Mutating a nanobody against an SCP domain-containing protein

The target is an SCP domain-containing protein from Adineta steineri.

Target sequence: MIHYDDDNDDDEEDDDDEDEGAQRCAEQMARTGKLEHSPAEMRNLGRQTLGENFSASFQSELTGEKMVRKWMKEGKRYMFGFDGRKDTENFTQSVWQASREIGVGRARSEDGNWWYGVVVFDPPGNIPNQYSNNVFLPADKA

Starting nanobody, numbered sequentially along the chain: DVQLQESGGGLVQAGGSLRLSCAASGSIDSFFEMGWWRQAPGKEREFVARIDDEGYITLADSVKGRFTISIDSAENTLALQMNRLKPEDTAVYYCFAEDNRAYWGQGTQVTVSS

Co-folded model of the target and the binder:
Amino acid sequence: MIHYDDDNDDDEEDDDDEDEGAQRCAEQMARTGKLEHSPAEMRNLGRQTLGENFSASFQSELTGEKMVRKWMKEGKRYMFGFDGRKDTENFTQSVWQASREIGVGRARSEDGNWWYGVVVFDPPGNIPNQYSNNVFLPADKA
Amino acid sequence: DVQLQESGGGLVQAGGSLRLSCAASGSIDSFFEMGWWRQAPGKEREFVARIDDEGYITLADSVKGRFTISIDSAENTLALQMNRLKPEDTAVYYCFAEDNRAYWGQGTQVTVSS
């Protein structure tokens, strides 16, 4: 007999739900060795699929600071005022104005040679036709 | 897709020097990190040297004081100056570069004879 419960609020978990989602994604990348977007169900916290940035590093610890620096360098290729492309998506998600909360996960490959890092974003960014309202030019120097 | 091309390998007597170069198909300034790894027959690939986009350099203990890593932005190349070479330095040397992905060159053979 299958039991259904309308008040199943397992999405009422603590503030670390995004971290748990990001961690599952990082662990899958470390297990498969594939640096690609995680399946949508791994990034879904019951309401919507979260945005996702990812990175890998060979034989060097992938700190949060290192991930952000790597993603921000994609910004050199981004054409402001336009929807982004795949090769700038970590940058545009990182600076997406509407995104408010993040979760962070990191995992090491079984042979120890690779670090994988994932950040998930709530609300998700990189939404078509919304870049001009969410990705702004850097401020000019004073 | 980024391509890396090593050059400068060869045969040298112990105590000698070699300079390896690595040319990149894309702008070298776009990488977060570049470096050199090496692999001797029957061994796993091992770290030799790295330089990041802020200029911080890390060298393996076994080459410290003998090898120097540098970037030539004008020539868009990474270099490894190897001095006081030992037979133990004999290996295929691989250029490495990393943005959010990792890229490897095809390798160049360095052989140090006794």
């Amino acid at each position: 007999m299958i039991h259904y419960d309308d008040d199943n609020d397992d999405d009422e978990e603590d503030d670390d739900d995004e971290d748990e989602g990001a961690q599952r994604c990082a662990e899958q990348m470390a297990r498969t060795g594939k640096l690609e977007h995680s399946p949508a169900e791994m990034r879904n916290l019951g309401r919507q699929t979260l945005g996702e940035n990812f990175s890998a590093s060979f034989q060097s610890e992938l700190t949060g600071e290192k991930m952000v620096r790597k993603w921000m360098k994609e910004g050199k290729r981004y054409m402001f005022g336009f929807d982004g492309r795949k090769d700038t998506e970590n940058f545009t998600q990182s600076v997406w104005q509407a995104s408010r909360e993040i979760g962070v996960g990191r995992a090491r490959s079984e042979d120890g040679n690779w670090w994988y890092g994932v950040v998930v974003f709530d609300p998700p960014g990189n939404i078509p036709n919304q870049y001009s309202n969410n990705v702004f030019l850097p401020a000019d120097k004073a | 897709d980024v391509q890396l091309q090593e050059s400068g390998g060869g045969l040298v007597q112990a105590g000698g020097s070699l300079r390896l170069s690595c040319a990149a198909s894309g702008s070298i300034d776009s990488f977060f990190e570049m470096g050199w790894w090496r692999q001797a027959p029957g061994k796993e690939r091992e770290f030799v040297a790295r330089i990041d986009d802020e200029g911080y350099i890390t060298l393996a203990d076994s080459v410290k004081g003998r090898f120097t890593i540098s970037i030539d932005s004008a020539e868009n190349t990474l270099a490894l100056q190897m001095n006081r070479l030992k037979p133990e330095d004999t290996a295929v040397y691989y250029c490495f570069a990393e943005d959010n992905r990792a890229y490897w060159g095809q390798g160049t053979q360095v052989t140090v004879s006794s």

Every statement about binding here, like every structure, comes from prediction and not from measurement.

1. The first design applies D29->N/E54->Q to the starting nanobody, the initial template. Binder D29 in CDR1 has a backbone hydrogen bond to target K73, and E54 in CDR2 forms a salt bridge with target R69. The modelled interaction is essentially unchanged, and the template stays. N29 keeps the backbone bond and Q54 hydrogen-bonds to R69, suggesting that neither charge is essential.

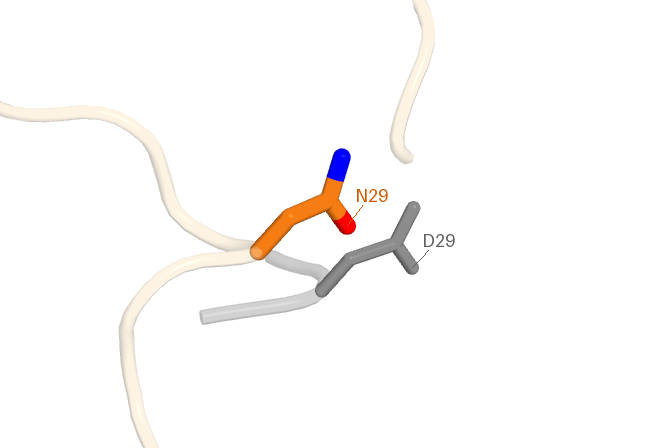
D29->N, with no target residue near enough to draw; close-ups show old side chains in gray, new ones in orange and target residues in blue. Throughout, dashed lines are the polar contacts of just the one model drawn; only those that persist from model to model count as bonds in the text.

2. F96->Y/N100->D alters CDR3, where F96 rests against target F58, and N100 hydrogen-bonds to target S55, W71, E74 and the A56 backbone. The design comes out level in the prediction and is not kept. Y96 still meets F58. D100 loses the W71 and E74 bonds but pairs with target K70, while binder E33 pairs with target K66. These salt bridges may offset the loss.

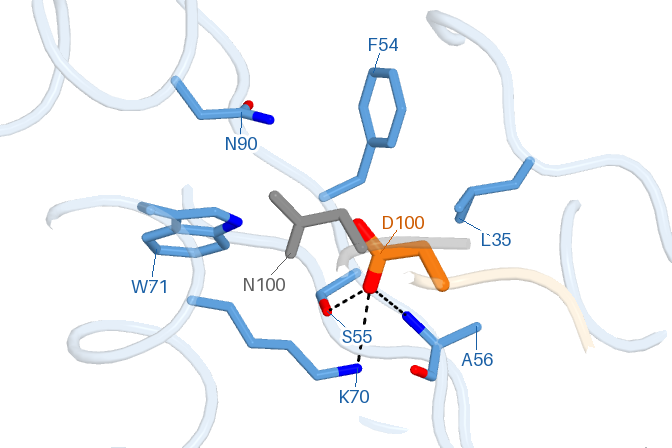
N100->D among target L35, S55, A56, K70 and W71.

3. D99->I/N100->M replaces D99, whose backbone bonds to target K70, and the hydrogen-bonding N100. It underperforms badly in silico. No reliable binding geometry emerges, but hydrophobic side chains plausibly leave the polar groups of target S55, W71 and E74 without partners.

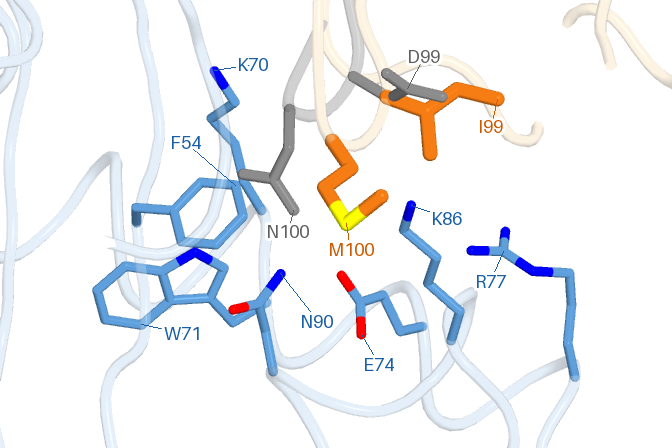
D99->I/N100->M near target K70, W71, E74 and R77.

4. In S30->N/F96->D/R101->Y, the original residues graze target K73, contact target F58 and lie against target L35, respectively. The modelled interaction gets weaker, and the new contacts are uncertain. Putting a carboxylate beside the F58 ring is a likely cost, although that mutation is not isolated.

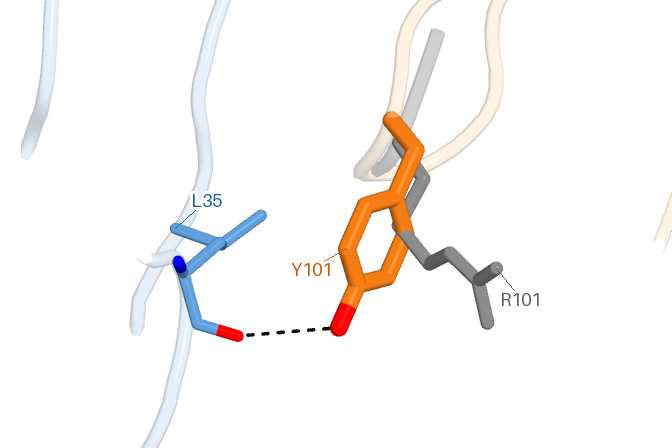
R101->Y beside target L35.

5. D29->G/F96->L/N100->S changes the binder's partners for target K73, F58 and the polar site around W71. This design comes out behind in the prediction, with no dependable placement on the target. Serine may be too short to span asparagine's hydrogen bonds, and leucine offers F58 no aromatic face.

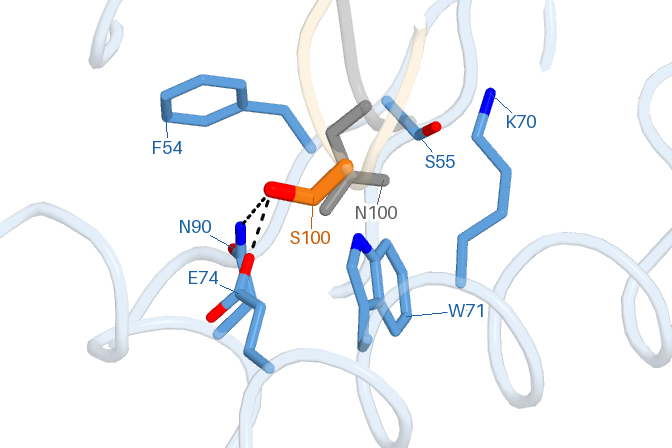
N100->S among target S55, K70, W71 and E74.

6. S30->D/F32->E puts two acids into CDR1, where S30 skims target K73 and F32 lies against target K66, R69 and K70. The design underperforms in silico, and its position is unresolved. Lysine and arginine have long hydrocarbon stems, so this basic patch may suit a broad ring better than another charge.

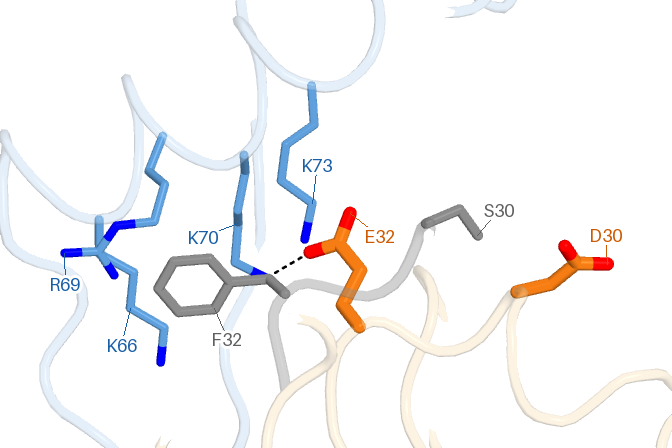
S30->D/F32->E facing target K66, R69, K70 and K73.

7. S30->N/D52->S changes the serine near target K73 and a CDR2 residue with no consistent target contact. The modelled interaction gets stronger, and this design becomes the template. N30 lies against target R77 and hydrogen-bonds to it, while S52 makes no lasting contact and binder N100 loses its packing against target K70. The R77 bond is a plausible explanation, but either mutation could contribute.

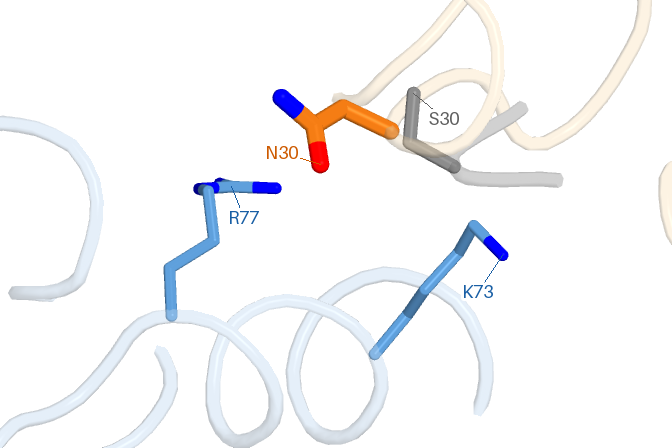
S30->N with target K73 and R77.

8. F32->L/R101->Y replaces the ring on target K66, R69 and K70, and an arginine that now both touches target L35 and bonds to its backbone. In the prediction, the design comes out behind. Both new residues keep their packing partners, but the L35 bond disappears, and binder N100 loses its packing against target S55 and its backbone bond to target A56. This loosening of CDR3 may outweigh a new salt bridge from binder E33 to target K66.

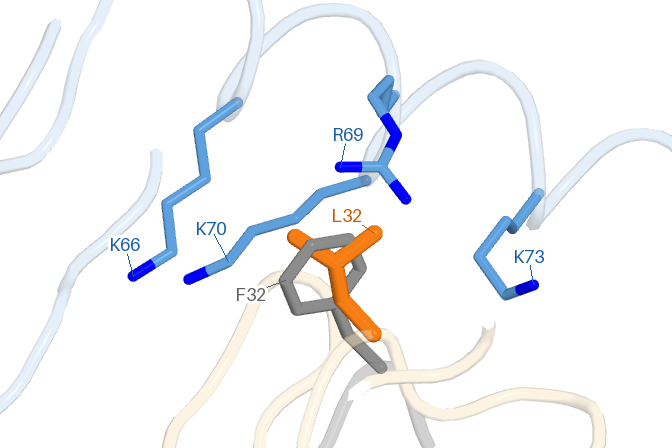
F32->L against target K66, R69, K70 and K73.

9. N30->D/F31->L/I57->T alters the partner of target R77, a ring that brushes target K73, and a CDR2 residue without stable contacts. The modelled interaction gets weaker. Despite its complementary charge, D30 only grazes K73 and R77. L31 gains a backbone bond to K73, but binder E98 loses its salt bridge to target K66, and N100 its bond to target A56. The neutral amide probably fits position 30 better.

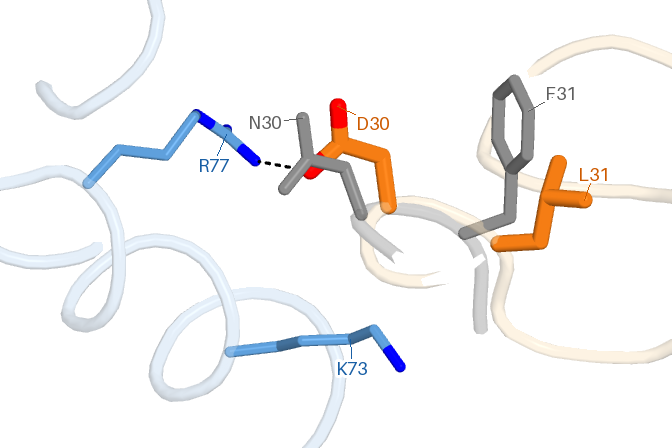
N30->D/F31->L near target K73 and R77.

10. F31->L/R101->Y/A102->G changes the light contact with target K73 and the CDR3 residues lying against target L35 and W114. It outperforms the template in silico and replaces it. L31 remains peripheral, and Y101 loses the L35 backbone bond but spans target L35 and F54. G102 scarcely reaches W114, which binder F96 now contacts. Removing the alanine methyl may let the rings settle, which could explain why the other two mutations fare differently here than in earlier combinations.

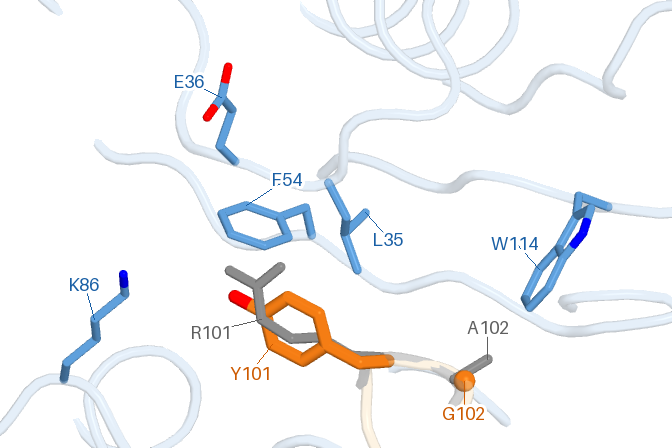
R101->Y/A102->G with target L35, F54 and W114.

11. Y101->V/G102->R exchanges the ring on target L35 and F54 and the glycine beside target W114. The design comes out far behind in the prediction, without a trustworthy bound arrangement. Valine probably covers less of this hydrophobic surface, and a bulky, charged arginine may crowd it.

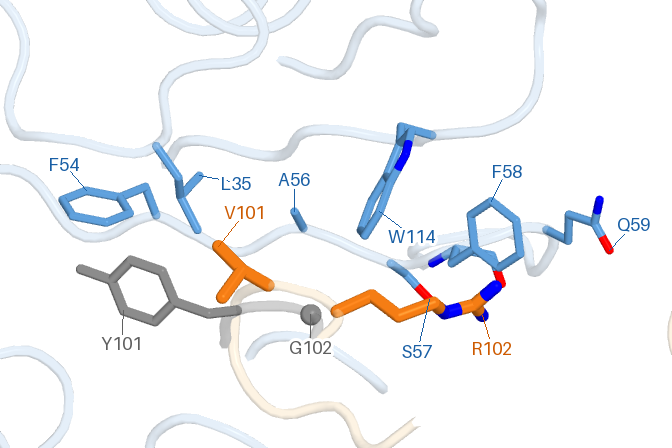
Y101->V/G102->R overlaid on the template's pose, near target L35, F54, F58 and W114.

12. S52->N/I57->T changes two CDR2 residues, neither in regular contact with the target. The design comes out ahead in the prediction and becomes the template. The new residues make no steady contact either, so the contacts do not explain the gain.

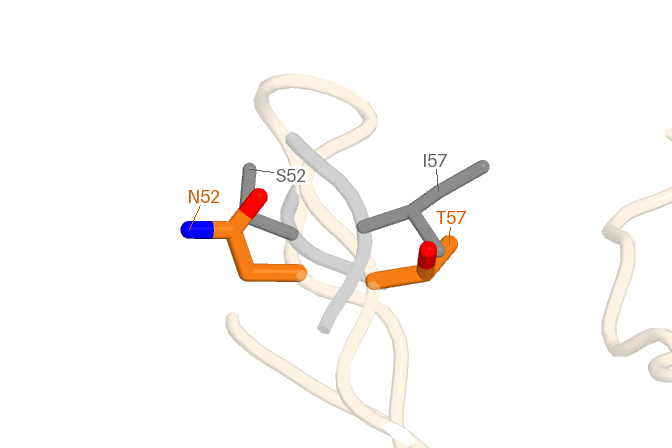
S52->N/I57->T, with no target residue near enough to draw.

13. In L31->G/D53->S/F96->N, the outgoing L31 brushes target K73, D53 forms salt bridges with target R69 and K73, and F96 contacts target F58 and W114. The modelled interaction gets much weaker. The complex cannot be placed reliably, but losing both charge pairing and aromatic packing is a likely cause.

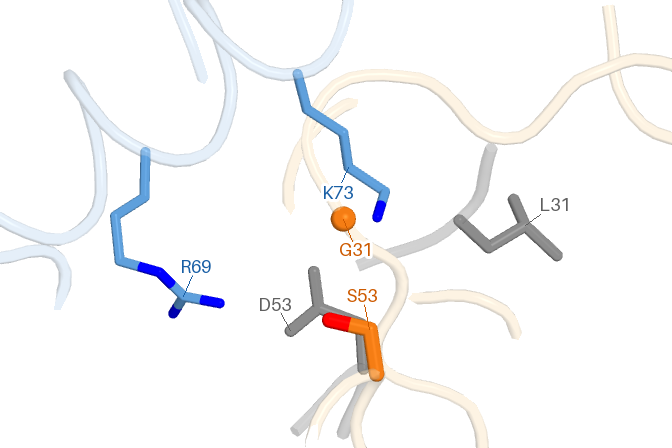
L31->G/D53->S overlaid on the template's pose, near target R69 and K73.

14. L31->V/F32->L/F96->H changes the leucine near target K73 and the rings facing the target's basic stems and its F58 and W114. The design underperforms by a wide margin in silico, leaving its contacts uncertain. Leucine lacks a flat face and histidine is smaller and more polar than phenylalanine, so both packing sites may suffer.

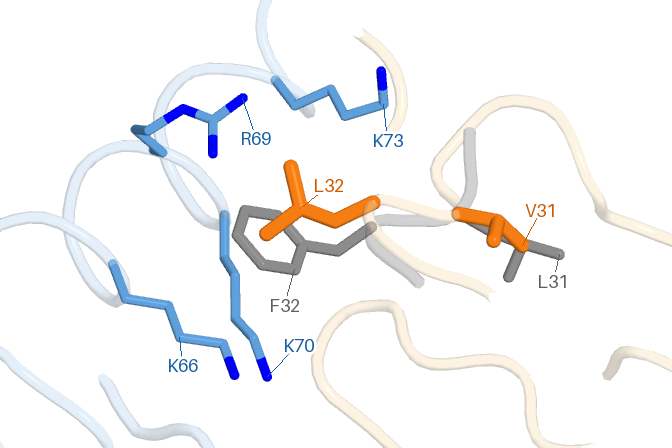
L31->V/F32->L beside target K66, R69, K70 and K73.

15. E54->S/F96->L/D99->E alters the acid paired with target R69, the ring on target F58 and W114, and the residue whose backbone bonds to target K70. The prediction puts it far behind. E99 keeps that bond and adds a salt bridge to target R77, and binder N100 and Y101 gain contacts along target F54 to A56. However, binder N30 loses R77, S54 hardly reaches R69, L96 misses W114, and E98 loses its bond to the F58 backbone. The new salt bridge may simply displace an existing partner while other contacts erode.

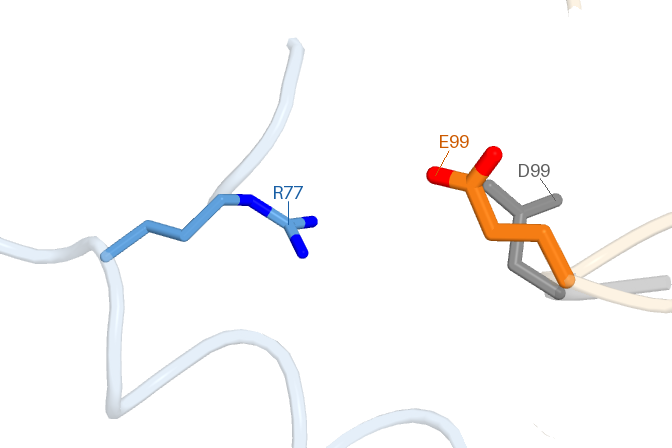
D99->E with target R77.

16. D29->G/F96->D replaces the residue whose backbone bonds to target K73 and the ring against target F58 and W114. The modelled interaction gets far weaker, with no well-defined complex. Aspartate probably suits this aromatic patch poorly, and glycine may also loosen CDR1.

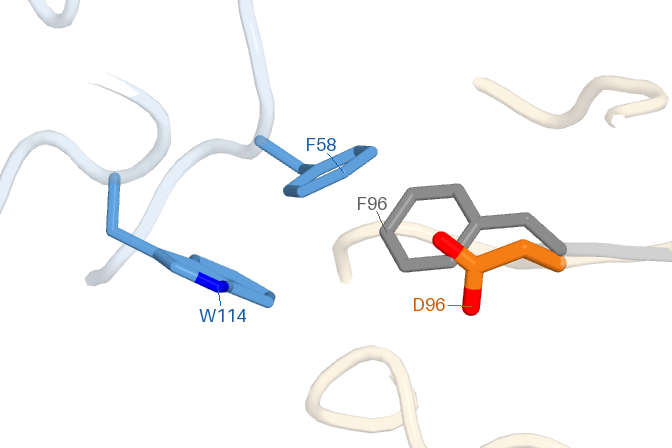
F96->D overlaid on the template's pose, beside target F58 and W114.

The best overall is design 12, which carries S30->N/F31->L/D52->N/I57->T/R101->Y/A102->G. It comes out far ahead of the starting nanobody in the prediction, with a confidently modelled interface.

Final sequence: DVQLQESGGGLVQAGGSLRLSCAASGSIDNLFEMGWWRQAPGKEREFVARINDEGYTTLADSVKGRFTISIDSAENTLALQMNRLKPEDTAVYYCFAEDNYGYWGQGTQVTVSS

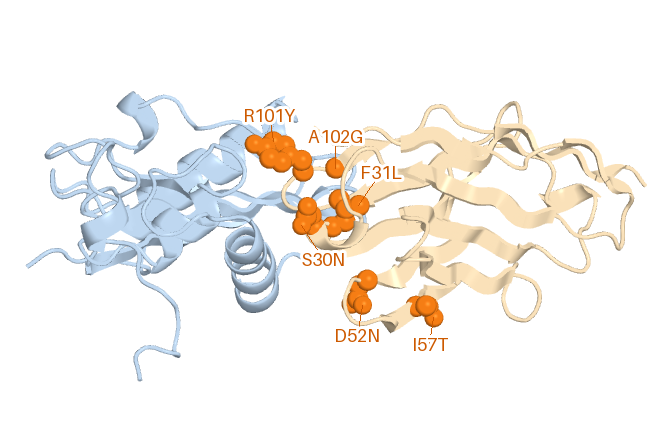
The final complex, with the target in pale blue, the binder in pale orange and side chains that differ from the start as orange spheres.

The predictions favor aromatic side chains over the target's hydrophobic surface. Binder W37, F96 and W104 gather around target F58, with F96 also reaching target W114, and Y101 covers target L35 and F54 when accompanied by glycine at 102. Tyrosine appears tolerable at binder position 96, whereas every design with leucine, histidine, asparagine or aspartate there falls behind, always alongside other mutations.

Along the target's basic helix, the predictions favor keeping binder D53 against target R69 and K73, E98 against target K66 and K70, and the F32 ring across the lysine and arginine stems. Glutamate or glutamine at binder position 54 serves target R69. Asparagine suits binder position 30, facing target R77, and position 100, among target S55, W71 and E74, where aspartate also appears tolerable. The predictions disfavor designs with extra acids at binder positions 30 and 32, hydrophobic residues at 99 and 100, or valine and arginine at 101 and 102. Even on this positively charged surface, shape and hydrogen-bond geometry appear to matter more than added negative charge.